# Minibinder variants against ribonuclease P protein component 3

An arginine projecting from a helix, right beside a patch of hydrophobic side chains, was the most distinctive residue of this site on ribonuclease P protein component 3 from Halorubrum lacusprofundi. All structures and binding outcomes described here came from computational prediction, with no laboratory measurement behind them.

Target sequence: MYEAVHAHPDGDATVARHAATAERYGYEGIVVRTREALDPASKSSEHADEATALRDEYGIDVVDAVEIDADNATSASGAVGNYRSDRTVVCVVGGDDGLNRFAVEEPRVDVLVRPMGGGDFNHVLAKAARDNGVHVEFDLGPLFRATGGKRVRALADLRKLREIVTYYDTPHVVSANPRSHLDLRAPREVVAAAEAVGFDAEWVREGLRAWGEIATRNRERRSEAFIEPGVRRGRYEEDG

Starting binder sequence: GRLQEERALFEVYQLLQRAAARDGVLSPSTKEEAFALGKARNVEPDSVQILIEVVEEEIEEAR

The two are predicted to dock like this:
């Protein structure tokens, strides 16, 4: 099972702090949402060596990623074009109708994160996500950290989203959306919190595994597209 | 702790959603039942009121 984390400068902890805590909690890997926190795996640089050093030191997978928080669909499209070839996992922040629609209709997007904010997520979008292989995130962060009305409304949003996603068998991921190592919870604790509010335990575990499955799939696609000496004509626009 | 609180919130939410599906509205007696369940589970009255508002919004959206 994997967790997707915000690291410095976006988050409040280093990649190393997240990796150490995640290993202690029994995670098999972390997905680093913060683009600036880890160099892309496709580049030969000292920062790519940093990911290897972290894997070696902590004994868990460390996955480069990006979480695109754009103002509109046009900006999101441009950013996906810039990062798709370099990043193992590409996430787009939703929460408005235009960004939600862009993300689920774009096969180069791996994950639509936080779709329920200011936007509506509906049956049309769930079918599009399924058809294009775009995973929809269930952000369980509010179950651990929100209070008062914010927590109550987040519970309602998660329930509405689950009803739609399960009806269409839409791909899903689960995260506590940790911004620091202090926000991490063991997989067992994430599952228990979700069960308390009516989620099926195995469905939640599938959502925690899905981050690693996305990473594995995308690494295989990149590996098949690369040949030395000489570049295969394959590109990252395939089957996506 | 927090897990027990969230379970209690979800129980109140389910009570309200079942009543909404059955009746198409939240009656005063249903609201009284929700507050009673909330009190029995140590749910703040303000949280029960927010759940009532959430479910009333859901009823309106379904129309």
């Amino acid at each position: 099972m994997y967790e997707a984390v915000h690291a410095h400068p976006d988050g409040d902890a280093t990649v190393a702090r997240h990796a150490a805590t995640a290993e202690r909690y029994g995670y098999e890997g972390i997905v680093v949402r913060t683009r600036e926190a880890l160099d892309p795996a496709s580049k030969s640089s000292e920062h790519a060596d940093e990911a290897t050093a972290l894997r070696d030191e902590y004994g868990i997978d460390v996955v480069d990623a990006v979480e695109i928080d754009a103002d509109n669909a046009t900006s999101a499209s441009g950013a996906v074009g810039n990062y798709r070839s370099d990043r193992t996992v590409v996430c787009v922040v939703g929460g408005d109708d235009g960004l939600n629609r862009f993300a689920v209709e774009e096969p180069r997007v791996d994950v639509l994160v936080r779709p329920m904010g200011g936007g509506d997520f509906n049956h049309v979008l769930a079918k599009a996500a399924r058809d294009n292989g775009v995973h929809v995130e269930f952000d369980l962060g509010p179950l651990f950290r929100a209070t008062g009305g914010k927590r109550v409304r987040a519970l309602a949003d998660l329930r509405k989203l689950r009803e739609i996603v399960t009806y269409y068998d839409t791909p899903h991921v689960v995260s506590a959306n940790p911004r620091s190592h202090l926000d991490l919870r063991a997989p067992r604790e994430v599952v228990a919190a979700a069960e308390a509010v009516g989620f099926d335990a195995e469905w939640v575990r599938e959502g925690l595994r899905a981050w690693g499955e996305i990473a594995t799939r995308n690494r295989e696609r990149r590996s098949e597209a690369f040949i030395e000496p000489g570049v295969r004509r394959g590109r990252y626009e395939e089957d996506g | 702790g927090r897990l027990q609180e969230e379970r209690a919130l979800f129980e109140v939410y389910q009570l309200l959603q079942r009543a909404a599906a059955r009746d198409g509205v939240l009656s005063p007696s249903t609201k009284e039942e929700a507050f009673a369940l909330g009190k029995a589970r140590n749910v703040e009255p303000d949280s029960v009121q927010i759940l009532i508002e959430v479910v009333e919004e859901e009823i309106e959206e379904a129309r």

That arginine was the target's Arg151. The binder, 63 residues long, faced it and the surrounding surface with its first and third helices. Each design was compared with the incumbent, meaning the best design up to that point, which at the outset was the starting binder. All mutations were in the binder.

## 1. Leucine in place of Arg2

Arg2, in the first helix, hydrogen-bonded to the target backbone at Pro142, Leu143, Phe144 and Ala146. It also lay against the target's Phe144, Arg145 and Arg151, close to the last one's positive charge. The bottom line on leucine was probably poorer predicted binding, and the incumbent stayed. No reliable bound arrangement emerged. Leucine's side chain cannot form hydrogen bonds, which the starting interface may have needed.

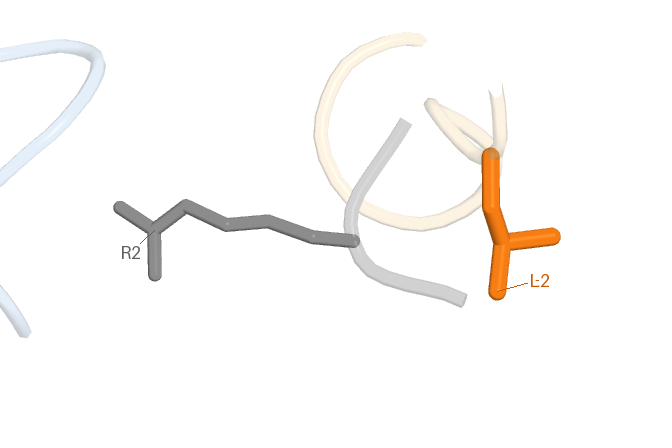
Leucine in place of Arg2, with the old binder overlaid on the new pose, the old side chain gray and the new orange; target residues, otherwise blue, were too distant to draw. Only one of the repeated predictions is pictured each time, with dashes for its possible hydrogen bonds; a bond that most other predictions lack is treated as absent in the text.

## 2. Aspartate in place of Phe10

Phe10, in the first helix, rested against the target's Arg159, Val197 and Gly198. Under the aspartate variant, interaction with the target was predicted to be disfavoured, and the binder could not be placed with confidence. Although aspartate can pair with arginine, a short, charged side chain was probably a poor substitute for a ring covering nonpolar surface.

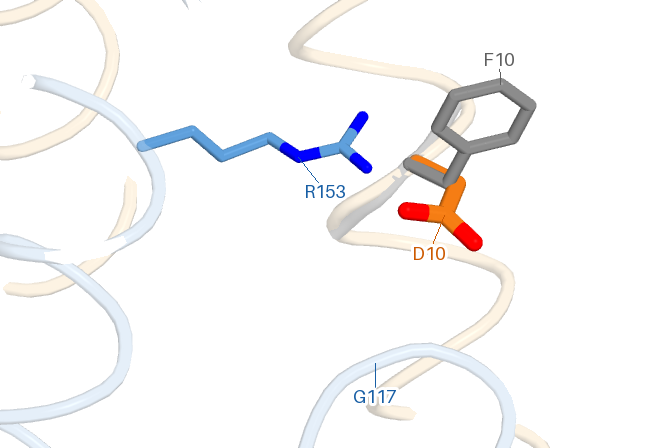
Aspartate in place of Phe10, with the old binder overlaid on the new pose and the target's Gly117 and Arg153 drawn.

## 3. Methionine in place of Arg7

Arg7, in the first helix, leaned on the target's Ala196. Judged against the incumbent, the computed effect of methionine was a reduction in binding. The modelled complex was uncertain, and the old contact did not explain the loss, since methionine should also be able to lie against an alanine.

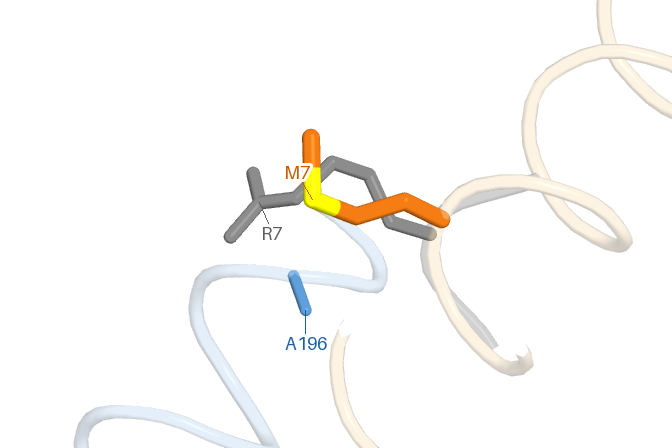
Methionine in place of Arg7, with the target's Ala196.

## 4. Leucine in place of Phe10

This mutation exchanged the ring that met the target's Arg159, Val197 and Gly198 for a smaller, branched hydrocarbon. The verdict on leucine was poorer predicted binding. No dependable pose was found. Hydrophobic character alone seemed insufficient here, perhaps because leucine lacks the reach and flat face of phenylalanine.

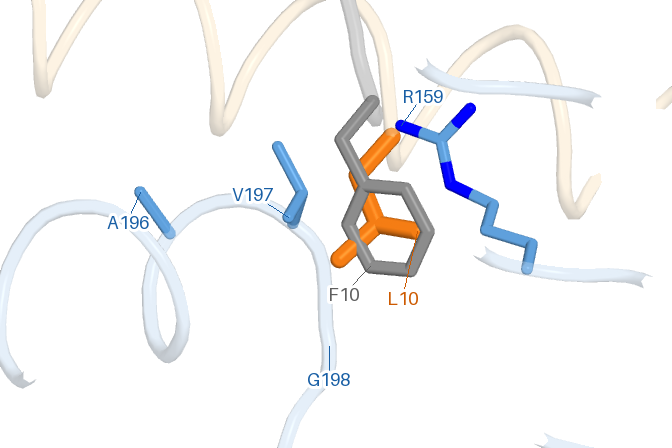
Leucine in place of Phe10, with the target's Arg159, Ala196, Val197 and Gly198.

## 5. Tryptophan in place of Phe10

A larger aromatic group took over the position that touched the target's Arg159, Val197 and Gly198. With tryptophan, the modelled interaction was disfavoured, and the binder's placement was unresolved. Taken with aspartate and leucine, this suggested that the spot suited both the size and the shape of a single phenyl ring.

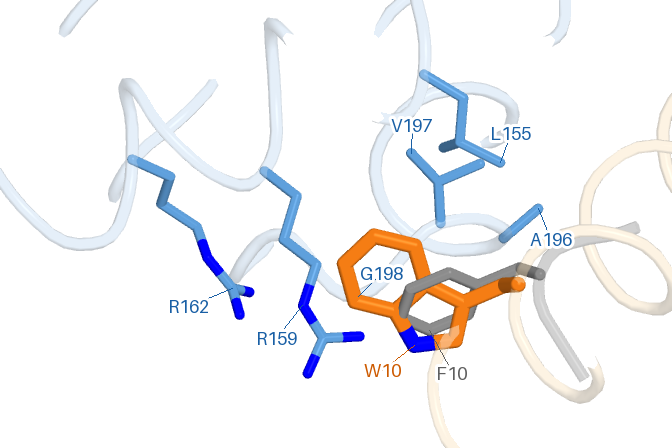
Tryptophan in place of Phe10, with the target's Leu155, Arg159, Arg162, Ala196, Val197 and Gly198.

## 6. Alanine in place of Arg7

The long side chain that reached the target's Ala196 was cut back to a methyl group. Relative to the incumbent, the predicted effect was reduced binding. There was no trustworthy pose to inspect. Because methionine had also fared worse, the starting binder may have benefited from arginine's charge or full length, though no charged partner was evident on the target.

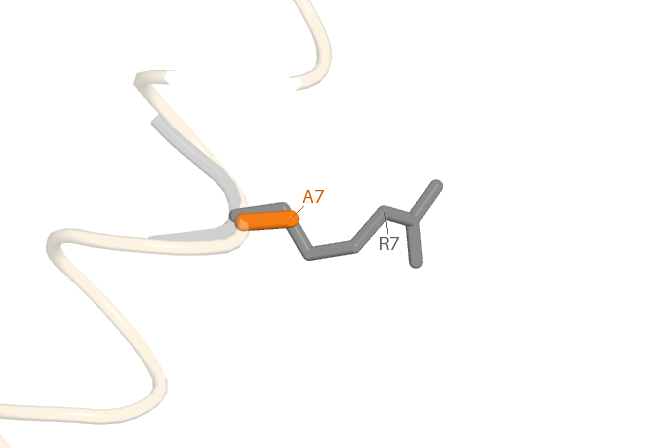
Alanine in place of Arg7, with the old binder overlaid on the new pose and no target residue near enough to draw.

## 7. Phenylalanine in place of Arg2

An aromatic ring replaced the arginine that hydrogen-bonded to the target backbone around Phe144. For phenylalanine, the prediction came down to poorer binding. The new contacts could not be established. Any stacking with the target's Phe144 apparently did not make up for the polar contacts removed from this binder.

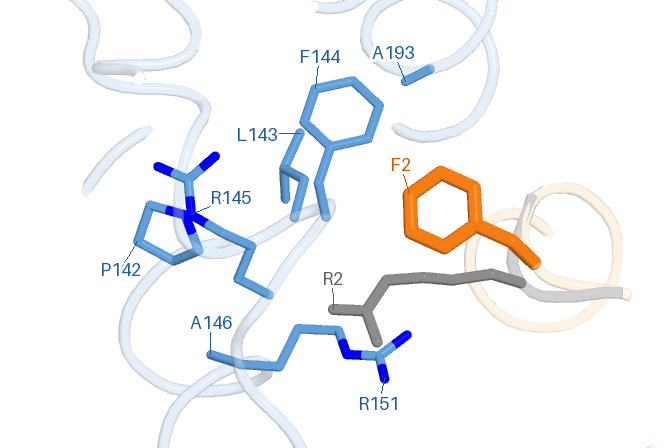
Phenylalanine in place of Arg2, with target residues Pro142 to Ala146, Arg151 and Ala193.

## 8. Tyrosine in place of Glu5

Glu5, in the first helix, formed a salt bridge with the target's Arg151. Under the tyrosine variant, association was computed to be disfavoured, and no convincing complex formed in the model. An aromatic ring can stack against arginine, but tyrosine supplies no negative charge, which was plausibly what this position needed.

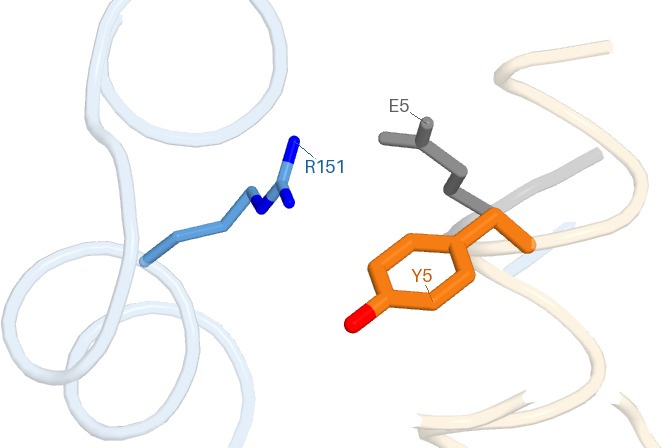
Tyrosine in place of Glu5, with the target's Arg151.

## 9. Tyrosine in place of Arg2

Tyrosine brought a ring and a hydroxyl to where arginine had bonded to the target backbone and touched Phe144, Arg145 and Arg151. Its expected effect, set against the incumbent, was a reduction in binding. The pose was again doubtful. One hydroxyl probably could not reproduce the spread of hydrogen bonds that arginine gave the starting binder.

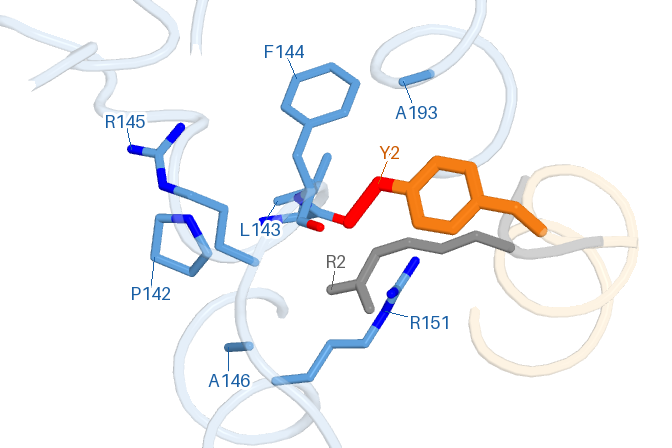
Tyrosine in place of Arg2, with target residues Pro142 to Ala146, Arg151 and Ala193.

## 10. Glutamine in place of Glu53

Glu53, in the third helix, had no consistent contact with the target. The bottom line on its neutral counterpart was poorer modelled binding. The binder had no well-defined placement, and direct contacts did not account for the result. Longer-range attraction to the target's Arg153 was one possible role for the lost charge.

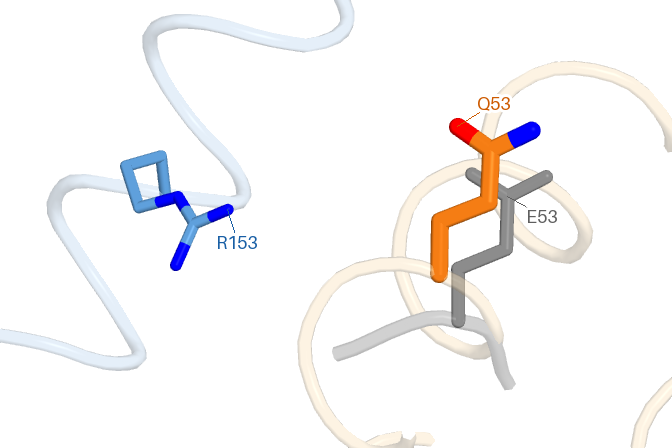
Glutamine in place of Glu53, with the target's Arg153.

## 11. Glutamine in place of Glu5

This mutation preserved the approximate shape of the glutamate paired with the target's Arg151 while removing its charge. With glutamine, interaction was predicted to be disfavoured, so the starting binder remained the incumbent. No reliable contacts could be read. As with tyrosine, the loss of negative charge beside the arginine was the likely cause.

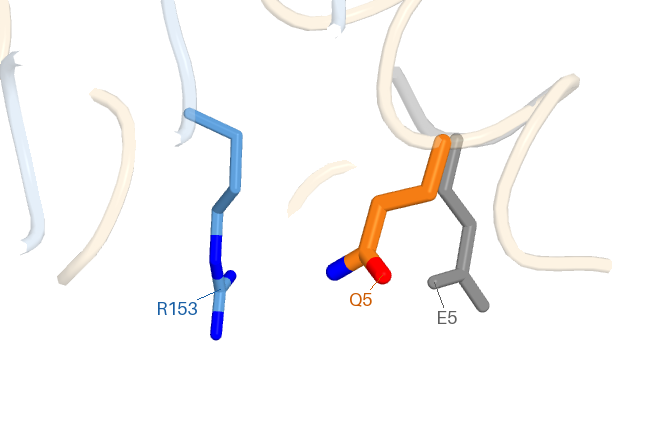
Glutamine in place of Glu5, with the old binder overlaid on the new pose and the target's Arg153 drawn.

## 12. Leucine in place of Glu6

Glu6, in the first helix, pressed against the target's Leu143 and Arg151 without forming a salt bridge. The predicted effect of leucine was a large improvement in binding, and this design became the incumbent.

Leu6 nestled among the target's Leu143, Ala193 and Val197. Burying a carboxylate against such residues strips away its water without supplying polar partners, so leucine probably removed a penalty while adding hydrophobic packing. Elsewhere, the binder's Glu53 gained a salt bridge to the target's Arg153. The binder's Arg2 lost its hydrogen bonds to the target backbone at Pro142 and Leu143, along with its contact with Arg145.

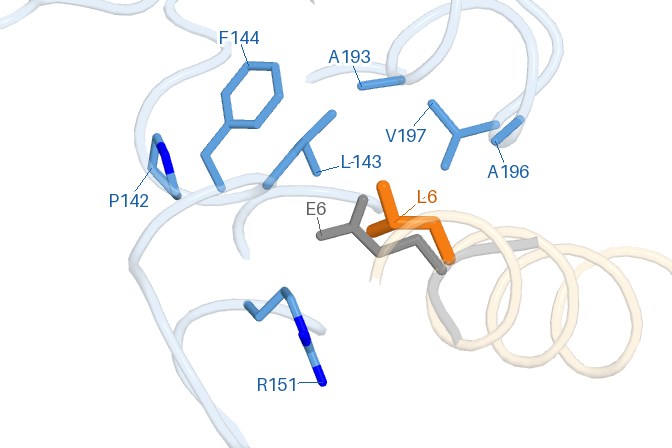
Leucine in place of Glu6, with target residues including Leu143, Phe144, Arg151, Ala193 and Val197.

## 13. Aspartate in place of Glu5

With Leu6 carried forward, the acid bridging to the target's Arg151 was shortened by one carbon. The verdict on aspartate was essentially unchanged predicted binding, and Glu5 stayed. Asp5 only grazed Arg151. The binder's Glu58 gained contact with the target's Lys160, while the target's Arg153 lost its packing with Ile50 and its salt bridge with Glu53. Nearby negative charge may have sufficed, or Leu6 may have made the interface more forgiving.

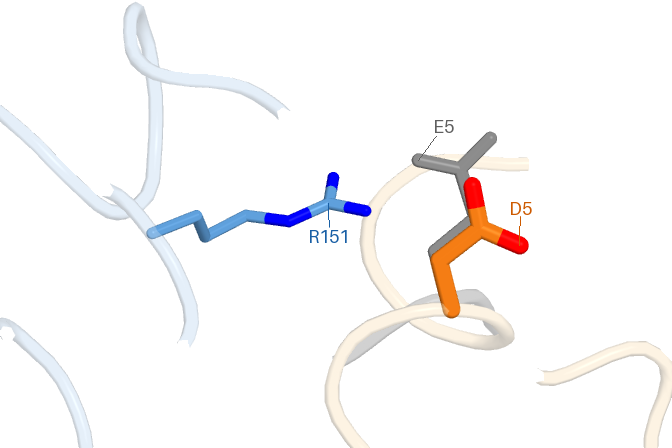
Aspartate in place of Glu5, with the target's Arg151.

## 14. Tyrosine in place of Ser47

Ser47, in the third helix, lightly brushed the target's Gly148 and Val152. Under the tyrosine variant, the computed interaction was disfavoured, and serine stayed. Tyr47 nevertheless made fuller contact with both residues, and the binder's Arg2 and Leu9 picked up the target's Arg151 and Leu155, respectively. The added contacts did not explain the decline, although a bulky ring may have fitted awkwardly so near the target backbone.

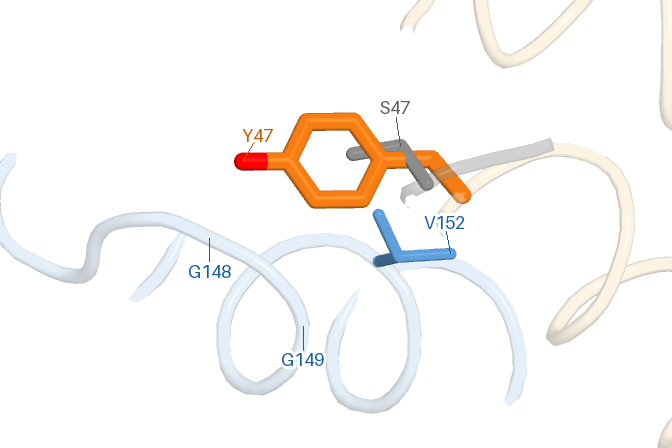
Tyrosine in place of Ser47, with the target's Gly148, Gly149 and Val152.

## 15. Methionine in place of Arg7

Arg7 still touched the target's Ala196 in the incumbent carrying Leu6. Judged against that design, methionine had a roughly neutral effect on predicted binding and was not kept. Met7 lay against Ala196 much as arginine had. The contrast with design 3 suggested that a better-anchored helix depended less on this arginine.

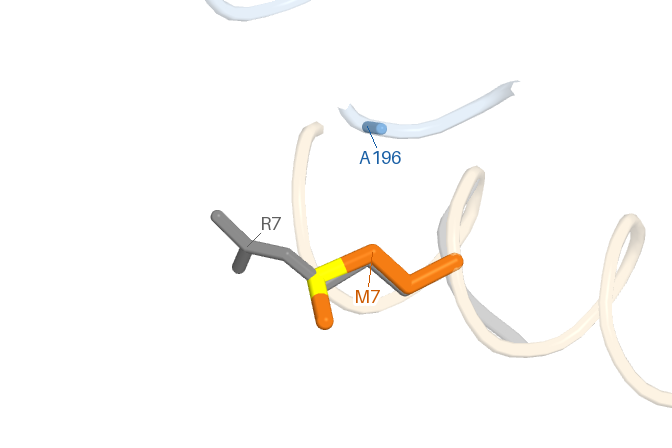
Methionine in place of Arg7, beside the target's Ala196.

## 16. Leucine in place of Arg2

In the incumbent, the steady contact made by Arg2 was with the target's Phe144. The bottom line on leucine was improved predicted binding, and the design with Leu2 and Leu6 became the incumbent. Leu2 also sat against Phe144. With arginine's backbone hydrogen bonding already diminished, a nonpolar side chain probably suited the ring better and removed positive charge from an arginine-rich area. That would explain why the same mutation had seemed unfavourable in design 1.

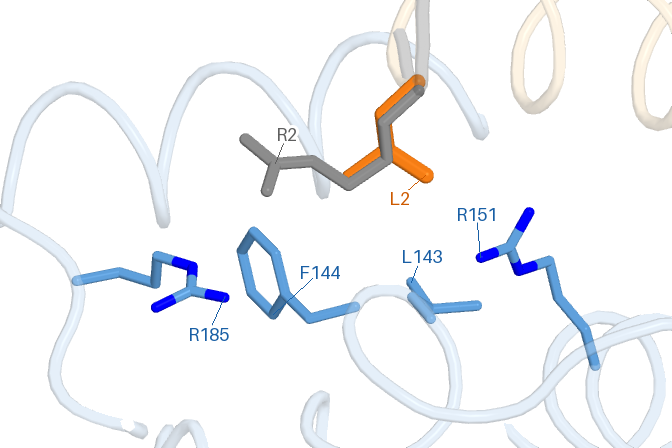
Leucine in place of Arg2, with the target's Leu143, Phe144, Arg151 and Arg185.

## 17. Threonine in place of Ser47

Ser47 now made only glancing contact with the target's Val152. Under the threonine variant, interaction was predicted to be favoured, and Thr47 joined both leucines in a new incumbent.

Thr47 settled against the target's Gly148. The binder's Leu2 gained contact with the target's Arg185, and its Val54 with the target's Val152, while Leu6 traded a contact with the target's Arg151 for one with Phe144. Threonine's extra methyl group may have filled a gap too small for tyrosine and subtly reseated the binder.

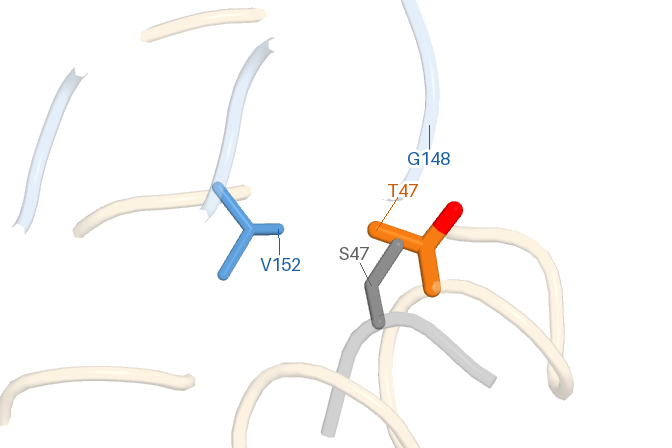
Threonine in place of Ser47, with the target's Gly148 and Val152.

## 18. Aspartate in place of Glu53

In this incumbent, Glu53 scarcely reached the target's Arg153. The computed effect of aspartate on binding was about neutral, and glutamate stayed. Asp53 had no persistent target contact, and the binder's Val54 lost touch with the target's Val152. Together with the glutamine result, this hinted that charge mattered more than length, though the two mutations were made in different backgrounds.

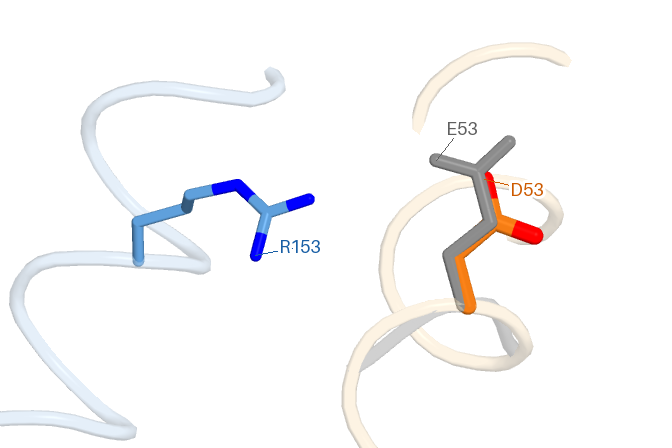
Aspartate in place of Glu53, with the target's Arg153.

## The best design

The best design overall was design 17, with leucine in place of Arg2, leucine in place of Glu6 and threonine in place of Ser47. It was predicted to bind far better than the starting binder, and its interface was modelled with confidence.

Final binder sequence: GLLQELRALFEVYQLLQRAAARDGVLSPSTKEEAFALGKARNVEPDTVQILIEVVEEEIEEAR

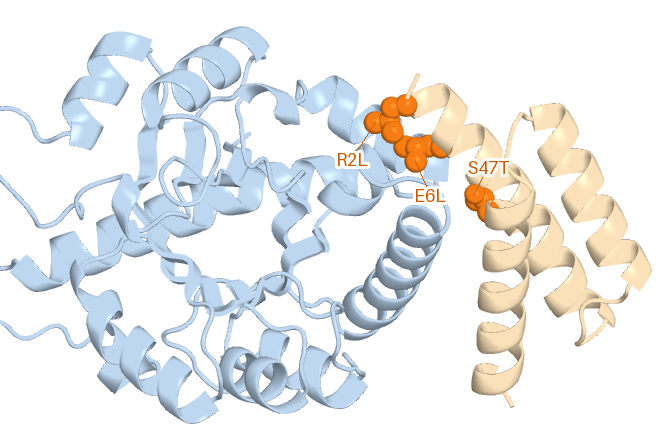
The whole final complex, with the target pale blue, the binder pale orange and the side chains that differed from the start as orange spheres.

## What this target wanted from a binder

The predictions favoured a hydrophobic face on the binder's first helix. Leu6 gave the largest gain and ended up against the target's Leu143, Phe144, Ala193 and Val197. Phe10, on the target's Arg159, Val197 and Gly198, was preferred to aspartate, leucine and tryptophan in the starting binder. Leu2 helped beside the target's Phe144 once Leu6 was present, and position 7 then accepted methionine as well as arginine. The binder's Leu3, Leu9 and Tyr13 completed this face but were never varied.

On the third helix, the predictions favoured a compact threonine at position 47, against the target's Gly148. The binder's Ile50, Leu51 and Val54, also never varied, surrounded the target's Val152. Acidic side chains complemented the target's arginines, with Glu5 pairing with Arg151 and the unvaried Glu57 with Arg153.

The predictions argued against glutamate in the hydrophobic patch at position 6, a bulky ring at position 47 and, at least in the starting binder, loss of negative charge at positions 5 or 53. Preferences at positions 2 and 7 depended on the rest of the interface, so the favoured order was to establish hydrophobic packing at position 6 before replacing either arginine.